# Side-chain swaps in a minibinder against a LacI/PurR regulator

The target is a DNA-binding LacI/PurR family transcriptional regulator from Victivallis.

Target sequence: MKRIAGKNDVCREHLLSEIAVGIYRPGERLPAERELGEAYQVSRSTVRNALNELEELGIVERRPPVGTFVTGEALKRIEQLTAQPPRLRALFVMTTGQIDNPFLQRLFLALKNRMPEGVELTVRLSDSCCGIFEEEKPELVYLFGNYPDEELEEAAREVPHLMLLGRRHRNLNFVTCDDYVGGRLMAEAALRAGHRHLALLGPRGTGPDCEFALRAAGVADVCKENGVRLQSHRMSLEESLNLTASTFLALDNFLRGDPELSMILALSDRHAISVMDCCRRRHLAVPGDISVIGCDDQCFVESIRPPLTTIRCSAEEIGERLAAFAQMILDGGSGSRIVLREALTPFLVERKSVRILPIVE

Starting binder sequence: MSEQEEILEKVLRFVRYVAEKSPSVRIRLRRRKEFDERLTITIYSHPSDSGFRLVVRDDDGNPIYRGVDGEDSLREIIDFLLR

A model of the two together, with the target as the first chain:
């Protein structure tokens, strides 16, 4: 496992940025090591090591006993360092919806903080996943796989290494949550809490390998294995654009189909929140009348009322795998195909949206 | 709120999130639709204040802007680039 970038790397980057933007100018004396340590929240030895590296690069100069000074050539040498090609150019492609997604933000941060030295990681804002790489020619692309297979396969032909996030693929590298296990965990939690009158609600998604289809399959399999009838509604894109109205209709249909309905398994937290909202407007208590389990563990679901029981996948573990993939490319990409296809095990986060029922026959 | 204002706010939230927990973030944005030119913005955090340090580079990697900016200045730069 690759270690997180050390405090020395962070301190060096802070010092370089301060000099690059003119906070410390050529010829100017830097603050004392103690003061820099306080400013950057690192030890004096960490500062000293960073300053030693910058002196070796000709960016600063020690003049005992007076202090450490920015050299006249500092900006030129910083530009020379920046002009050096990285060992690996990596793009993380995000759409506007993805850049604001809290899970993807945590995943990106985990990756960023674990990235090997010499990898240049750049966020590319794009709604398209293919036909966009000709000028940049990255060696590595991280791409959330919420696109049709044909488009993902075209993207894979455009770059030496493509790593898909958030889905499986038969022929392409991926790191994702094990969404099938996630679905199983949702249904198992419902059954363990005594519920046997279940409904499933969520989007259709982009195909049989998408997270929603796999979650639905996991739920359905657990219900089948336990002899439990499951009502299901998978929302079209149009229904998803009218989420509140579509949720009301689905809820009304579920209750008509089974008046003893006690649990709704929502394939995403967004859909879970919509269900809870609709229940409130129908004067159905959550969890008192209808229990709800979501999926994703979005940051806000802890603050809603009741706090939502949901499924969580570790963004940090995914980030570790993504950084390890970059290291694999650095270590031996020449002449060998690099394969990483992993689905990480999610887990249930118990909160307050599930009522425990007495076990009756 | 206009579509571009929504994109701007989302990018700023992302930058703020990353900058609080990492020394920098590097983002490539497309300059205005009529100019098929992309600029790379490197945004550096500072652990003891809320200011941003910026380097903006063109497609050739040349720095075209260096500065210390508050969030309002960063907003103006990104807004200009997205128009």
């Amino acid at each position: 496992m690759k270690r997180i970038a050390g405090k020395n790397d962070v301190c060096r980057e802070h010092l370089l940025s301060e000099i690059a933007v003119g906070i410390y100018r050529p010829g100017e004396r830097l603050p004392a090591e103690r003061e820099l340590g306080e400013a950057y929240q690192v030890s004096r030895s960490t500062v000293r090591n960073a300053l030693n590296e910058l002196e070796e690069l000709g960016i600063v100069e020690r003049r005992p006993p007076v202090g450490t000074f920015v050299t006249g050539e500092a900006l030129k040498r910083i530009e020379q360092l920046t002009a050096q090609p990285p060992r690996l150019r990596a793009l993380f492609v995000m759409t506007t919806g993805q850049i604001d997604n809290p899970f993807l933000q945590r995943l990106f941060l985990a990756l960023k903080n674990r990235m090997p030295e010499g990898v240049e990681l750049t966020v590319r804002l794009s709604d398209s996943c293919c036909g966009i790489f000709e000028e940049e020619k990255p060696e590595l692309v991280y791409l959330f796989g919420n696109y049709p297979d044909e488009e993902l396969e075209e993207a894979a032909r455009e770059v030496p290494h493509l790593m898909l996030l958030g889905r499986r693929h038969r022929n392409l590298n991926f790191v994702t949550c094990d969404d099938y296990v996630g679905g199983r965990l949702m249904a198992e939690a419902a059954l363990r809490a005594g519920h046997r009158h279940l409904a499933l609600l969520g989007p259709r998604g982009t195909g049989p390998d998408c997270e929603f289809a796999l979650r639905a399959a996991g739920v359905a399999d657990v219900c089948k294995e336990n002899g439990v009838r499951l009502q299901s509604h998978r929302m079209s894109l149009e229904e998803s654009l009218n989420l509140t109205a579509s949720t009301f209709l689905a809820l009304d249909n579920f209750l008509r189909g089974d008046p003893e309905l006690s649990m709704i398994l929502a394939l995403s937290d967004r859909h879970a929140i919509s269900v809870m909202d609709c229940c409130r407007r129908r004067h159905l208590a959550v969890p008192g009348d209808i229990s709800v389990i979501g999926c994703d563990d979005q940051c806000f679901v802890e603050s809603i009322r009741p706090p939502l029981t949901t499924i969580r996948c570790s963004a940090e573990e995914i980030g570790e795998r993504l950084a390890a993939f970059a290291q694999m490319i650095l270590d031996g990409g020449s002449g060998s195909r690099i394969v990483l296809r992993e689905a990480l095990t999610p887990f249930l986060v118990e909160r307050k949206s599930v009522r425990i029922l007495p076990i009756v026959e | 709120m206009s579509e571009q204002e929504e994109i701007l706010e989302k990018v700023l939230r992302f930058v703020r999130y990353v900058a609080e927990k990492s020394p920098s973030v590097r983002i490539r944005l497309r300059r205005r639709k009529e100019f098929d030119e992309r600029l790379t913005i490197t945004i550096y955090s500072h652990p003891s204040d809320s200011g941003f340090r910026l380097v903006v580079r063109d497609d050739d990697g040349n720095p075209i802007y260096r500065g210390v900016d508050g969030e309002d200045s960063l907003r103006e730069i990104i807004d200009f680039l997205l128009r």

All structures and binding effects described here are computed, not measured.

## I27V

Is the I27V variant predicted to bind more tightly or more loosely than the starting design?

Far more loosely. In the binder's first strand, I27 only grazes target T122 and V123, yet with valine there the model finds no reliable pose. Such faint contacts do not explain the loss, though the extra carbon of isoleucine may help support the strand. The starting design remains the incumbent.

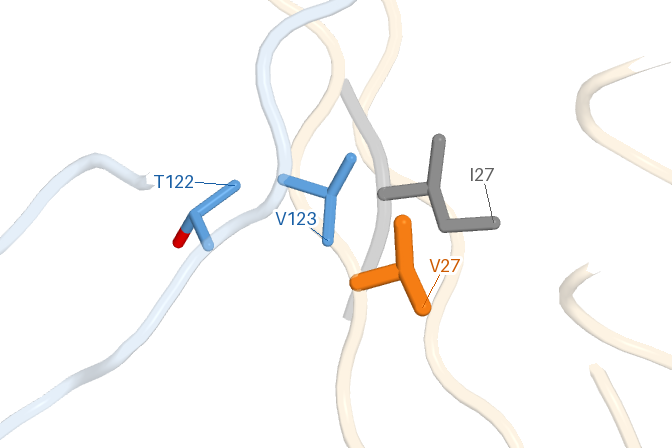
I27V beside target T122 and V123, laid onto the earlier design's pose, with the old side chain gray, the new one orange and target residues blue. Dashes in these pictures mark polar contacts in a single prediction; some don't hold up in repeat predictions, and the text doesn't count them.

## V11L + R38L + P63E

How does V11L + R38L + P63E compare with the incumbent?

It probably matches it in predicted binding. In the binder's first helix, L11 packs against target I99, which valine only brushed. In the second strand, L38 trades arginine's salt bridge with target E135, and its like-charge approach to R124, for packing on R124, E135 and E136. The loop swap P63E gives up a faint contact with target E79.

Elsewhere, binder R28 gains a backbone hydrogen bond to target L125, while binder R53 and R66 lose their salt bridges. Gains and losses may cancel, and none of the swaps is kept.

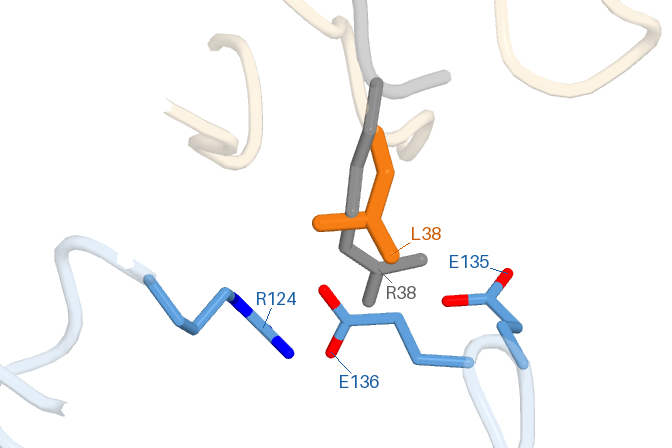
R38L with target R124, E135 and E136.

## S24E

Does S24E tend to improve or spoil predicted binding?

It tends to spoil it badly. At the start of the binder's first strand, S24 hydrogen-bonds to target E13 and, through the backbone, to K112. Glutamate keeps only the backbone bond, and neighboring binder P23 loses its packing on target V10 and E13. The likely trouble is that a small hydrogen-bond donor has become a longer acid facing another acid. Serine stays.

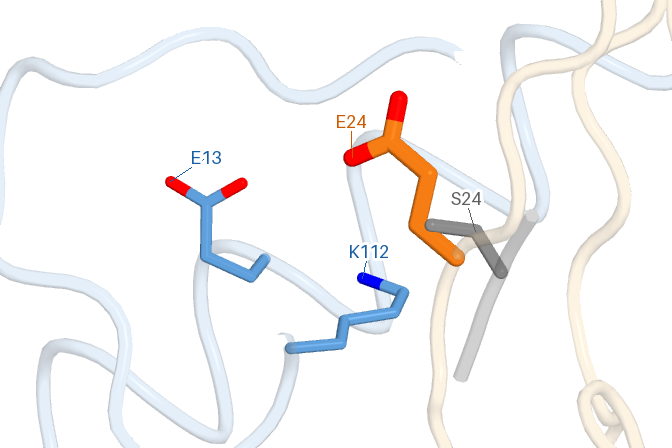
S24E with target E13 and K112.

## V55I

What is the predicted effect of V55I on binding?

Positive. V55, in the binder's third strand, lightly touches target V21, and isoleucine reaches both A20 and V21, still lightly. One more carbon plausibly fills space against this nonpolar patch of target helix, although the contact change is small for a clear gain. This variant becomes the incumbent.

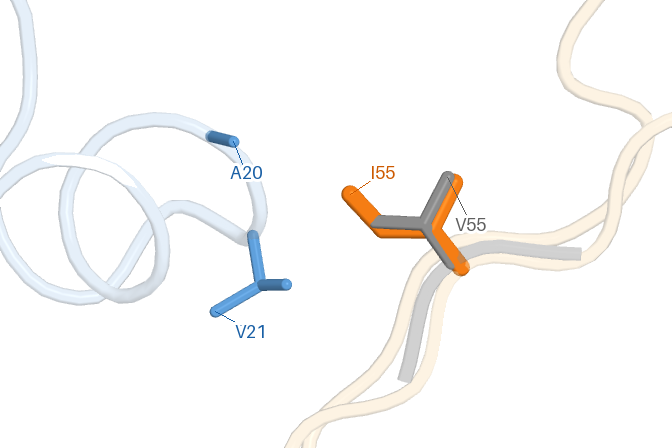
V55I with target A20 and V21.

## S22G

Does S22G sacrifice predicted binding strength or preserve it?

It sacrifices a great deal. S22 sits in the binder loop between the first helix and first strand, where it hydrogen-bonds to target K112 and N113. Glycine makes no lasting contact, and binder Y17 and P23 lose packing on target R106 and V10, respectively. Removing the hydroxyl probably costs an anchor, and glycine may also loosen the loop. The incumbent stands.

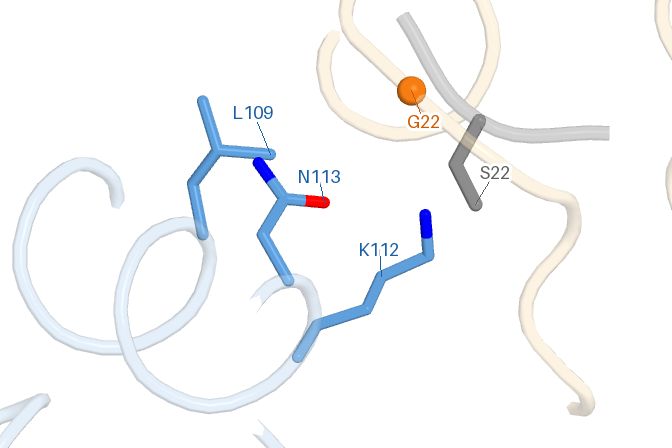
S22G with target L109, K112 and N113.

## F14W + R26H + R53K

Which word describes the predicted binding consequence of F14W + R26H + R53K?

Decline, and a steep one, with no dependable pose left. In the incumbent, F14 on the first helix nestles among target M94, I99, Q105, F108 and V123. R26, in the first strand, forms a salt bridge with target E120 and hydrogen bonds with T122 and the V123 backbone. R53, in the third strand, pairs with target E18 and lies against V21 and I23.

Tryptophan may be too large for the pocket, and histidine lacks arginine's reach and reliable charge, while lysine at least stays positive. The blame cannot be divided among the swaps, and all are dropped.

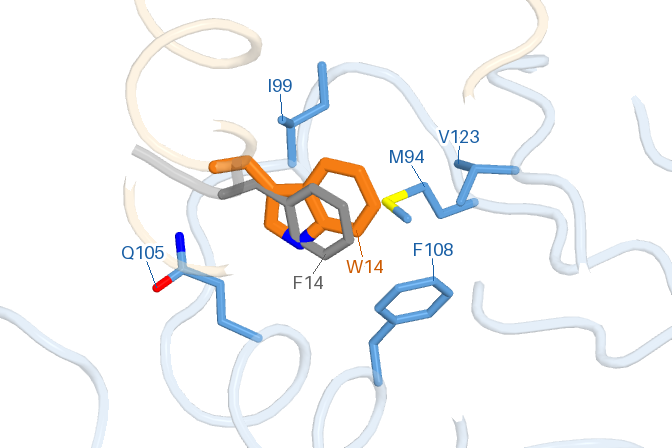
F14W with target M94, I99, Q105, F108 and V123.

## R38L

Is R38L on its own expected to bind more tightly or more loosely than the incumbent?

More tightly. Binder R38 forms a salt bridge with target E135 but also presses its positive charge against R124. Leucine packs on R124, E135 and E136 without that repulsion, and binder R30 takes up a salt bridge with E135. An uncharged side chain therefore seems the better fit for this spot on a surface of mixed charge.

The swap is carried forward. Its earlier neutral showing alongside V11L and P63E suggests that those swaps masked a benefit, although the incumbent then lacked V55I.

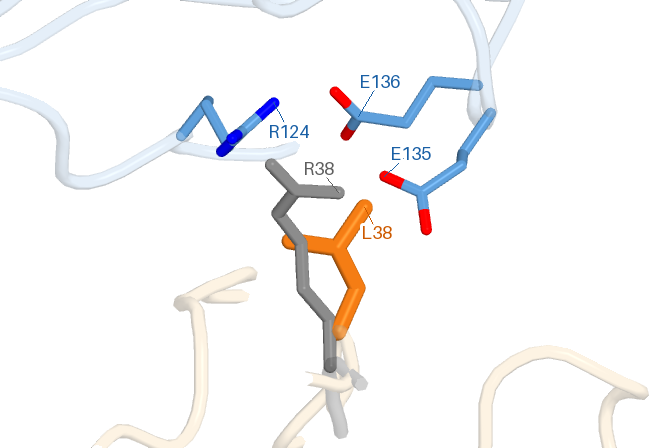
R38L with target R124, E135 and E136.

## Y17H + S22G + P63F

How does Y17H + S22G + P63F measure up to the incumbent?

It probably underperforms by a wide margin in predicted binding. Y17, on the binder's first helix, spreads across target Q105, R106 and L109, whereas the smaller histidine holds only Q105. G22 loses serine's hydrogen bond and packing with target K112, and loop residue F63 skims target E79 much as proline did. Binder S24 also loses its bond to target E13.

S22G was very damaging alone and could account for this result, so the cost of the other swaps is unknown. None is retained.

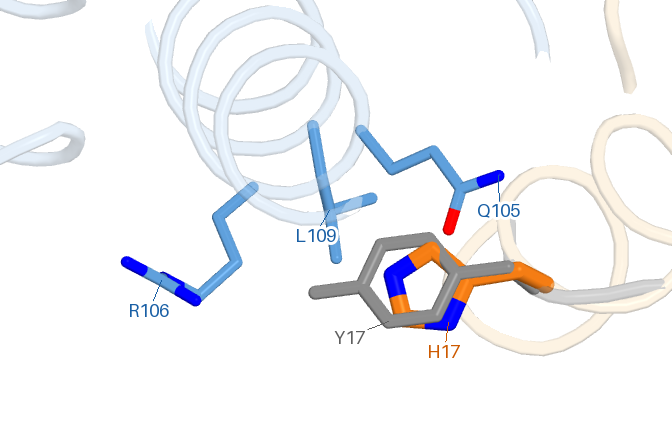
Y17H with target Q105, R106 and L109.

## K10Y + R28H + L29F

Is K10Y + R28H + L29F likely to improve or spoil binding?

It is predicted to spoil it severely, and the model cannot place the variant with confidence. In the incumbent, K10 on the first helix rests against target D100. In the first strand, R28 pairs its backbone with target V123 and L125, packs on R124 and forms a salt bridge with E136, while L29 packs on target L125.

Each swap puts a ring where a flexible chain was, which might crowd the interface, and two remove positive charge near target acids. No single cause can be picked out, and the incumbent is unchanged.

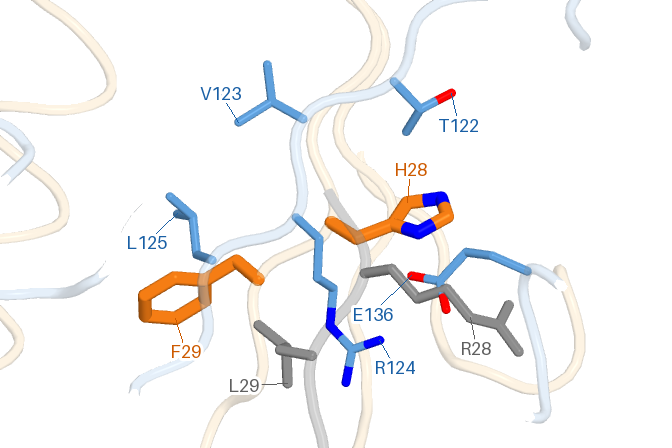
R28H and L29F with target T122, V123, R124, L125 and E136.

## S22A

What is the expected effect of S22A on binding?

Negative. Binder S22 hydrogen-bonds to target K112 and packs against it, while alanine makes only glancing contact with L109, K112 and N113. Both alanine and glycine lack the hydroxyl and both fare worse, which points to the value of serine's hydrogen bonding. Alanine's milder penalty may reflect a less floppy loop, though the two were tried on different incumbents. Serine is kept.

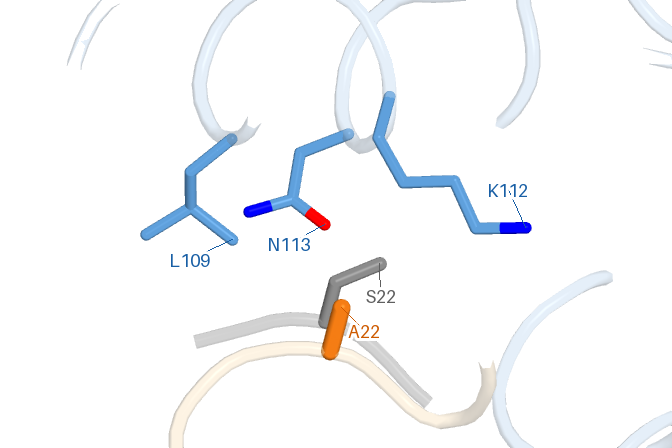
S22A with target L109, K112 and N113.

## R28K

Is predicted binding strength sacrificed or preserved with R28K?

Much of it is sacrificed. Lysine keeps this strand position's backbone bonds to target V123 and L125 and its salt bridge with E136, but packs on T122 in place of R124. Other contacts slip: binder S24 loses its hydrogen bond to target E13, binder V25 leaves target F108, and binder L38 leaves target E135.

Arginine's broad, flat tip may seat the strand in a way that charge alone cannot, though the local change seems modest for so large a drop. R28 stays.

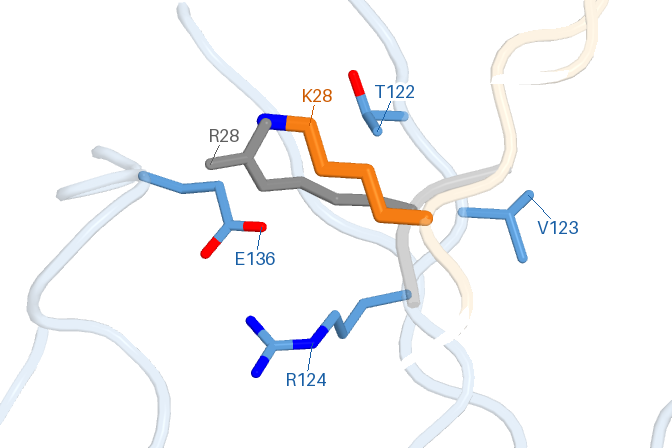
R28K with target T122, V123, R124 and E136.

## D59W

What verdict sums up the predicted binding consequence of D59W?

Decline, by a large amount. Binder loop residue D59 lies near the like charge of target E135. Tryptophan removes that repulsion but makes little contact with E135, and the binder's pose shifts. Binder K10 replaces R13 in the salt bridge with target D100, while binder S22 and P23 lose packing on target K112 and E13, respectively. The bulky ring may disturb the loop or the docking angle enough to outweigh any charge relief. The swap is discarded.

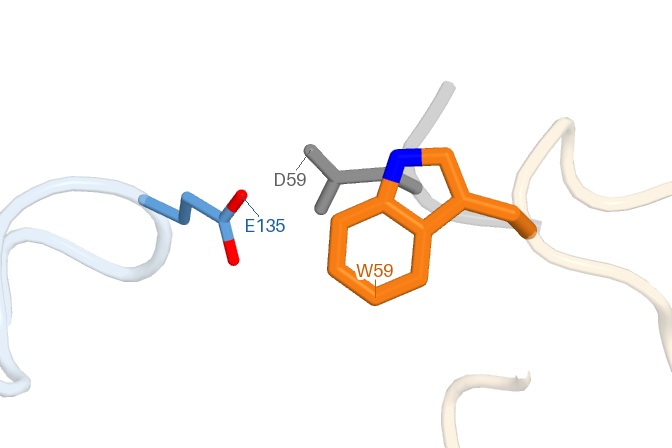
D59W with target E135.

## K10L + R30Y + R66W

Should K10L + R30Y + R66W bind more tightly or more loosely than the incumbent?

Far more loosely, by prediction, with no trustworthy pose. In the incumbent, helix residue K10 touches target D100, and R30 in the first strand bridges to target E135 while sitting near R124. R66, in the fourth strand, hydrogen-bonds to the backbone of target A20 and forms a salt bridge with E79.

All the swaps strip positive charge from beside a target acid. That is a plausible shared cause, but none is tested alone. The incumbent holds.

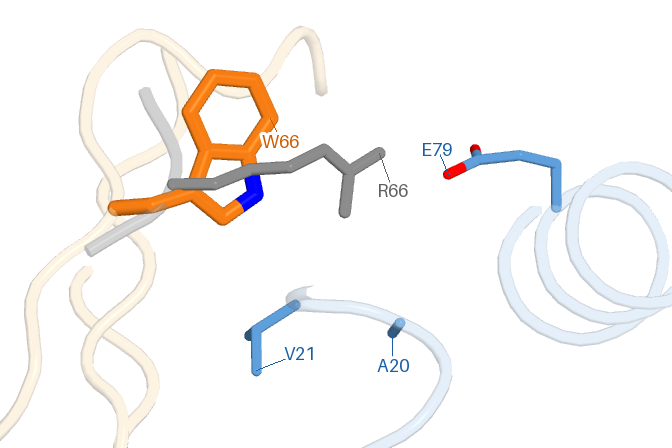
R66W laid onto the earlier design's pose, with target A20, V21 and E79.

## K21G

How does K21G fare against the incumbent?

Its predicted binding is probably about equal. K21, at the end of the binder's first helix, packs on target L109. Glycine gives this up but gains a backbone hydrogen bond to target N113, while binder S45 loses its backbone bond to target H14. The lysine side chain appears dispensable, but with nothing gained overall it stays.

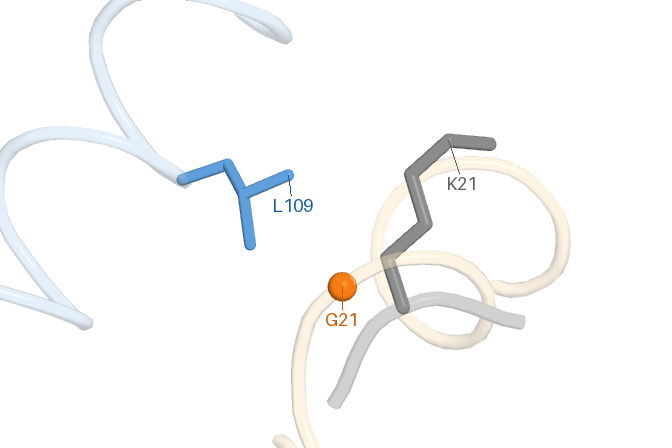
K21G with target L109.

## D49R + L54Y + I78L

Does D49R + L54Y + I78L tend to improve or spoil predicted binding?

It tends to improve it. Binder loop residue D49 has no stable target contact, whereas arginine forms a salt bridge with target E18. In the third strand, Y54 brushes target V21 just as leucine did, and position 78 in the second helix has no persistent target contact with either side chain. Binder H46 and I55 gain packing on target A39 and A20, respectively, while binder L38 and Y44 lose some.

Turning an acid into a base near target E18 is the most visible explanation, but no variant isolates it. All three swaps enter the new incumbent.

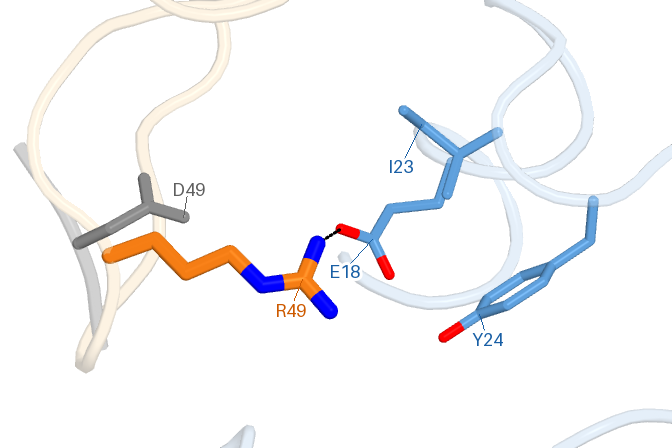
D49R with target E18, I23 and Y24.

## F14D

What does F14D do to predicted binding?

Negative, and strongly so: no credible pose emerges. Binder F14 fills the largely nonpolar pocket of target M94, I99, Q105, F108 and V123. Aspartate would leave much of that space empty and bury a charge there, which probably explains the loss. Phenylalanine remains.

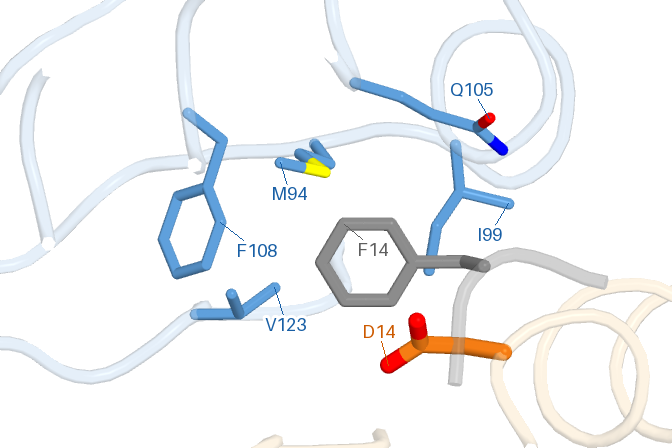
F14D laid onto the earlier design's pose, with target M94, I99, Q105, F108 and V123.

## The final design

The best design carries R38L + D49R + L54Y + V55I + I78L. It is predicted to bind far better than the start, and its interface is modelled with confidence.

Final binder sequence: MSEQEEILEKVLRFVRYVAEKSPSVRIRLRRRKEFDELLTITIYSHPSRSGFRYIVRDDDGNPIYRGVDGEDSLREILDFLLR

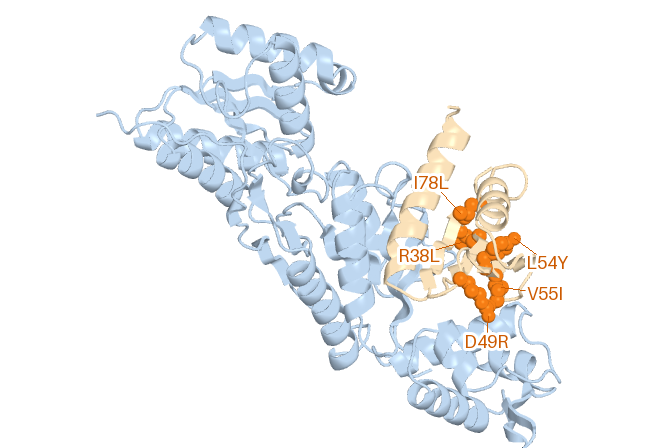
The whole final complex, with the target pale blue, the binder pale orange and side chains that differ from the start shown as orange spheres.

## What this target wants from a binder

The predictions favor phenylalanine at binder position 14, in the pocket around target I99 and F108, with binder Y17 lying across target Q105, R106 and L109. They favor serine at binder positions 22 and 24, for hydrogen bonds to target K112 and E13. Binder R26 and R28 pair with the target strand at V123 and L125 and reach the acids E120 and E136. Even the conservative swaps I27V and R28K are costly along this binder strand.

Around that core, the predictions favor leucine at binder position 38, near target R124 and E136, and isoleucine at 55, against target A20 and V21. Arginine at binder position 49, facing target E18, looks useful, though it is tested only with L54Y and I78L.

They disfavor an acid at binder position 14 or 24, loss of the hydroxyl at 22, and tryptophan at 59. Combined swaps that remove several positive charges facing the target's acids also fare poorly.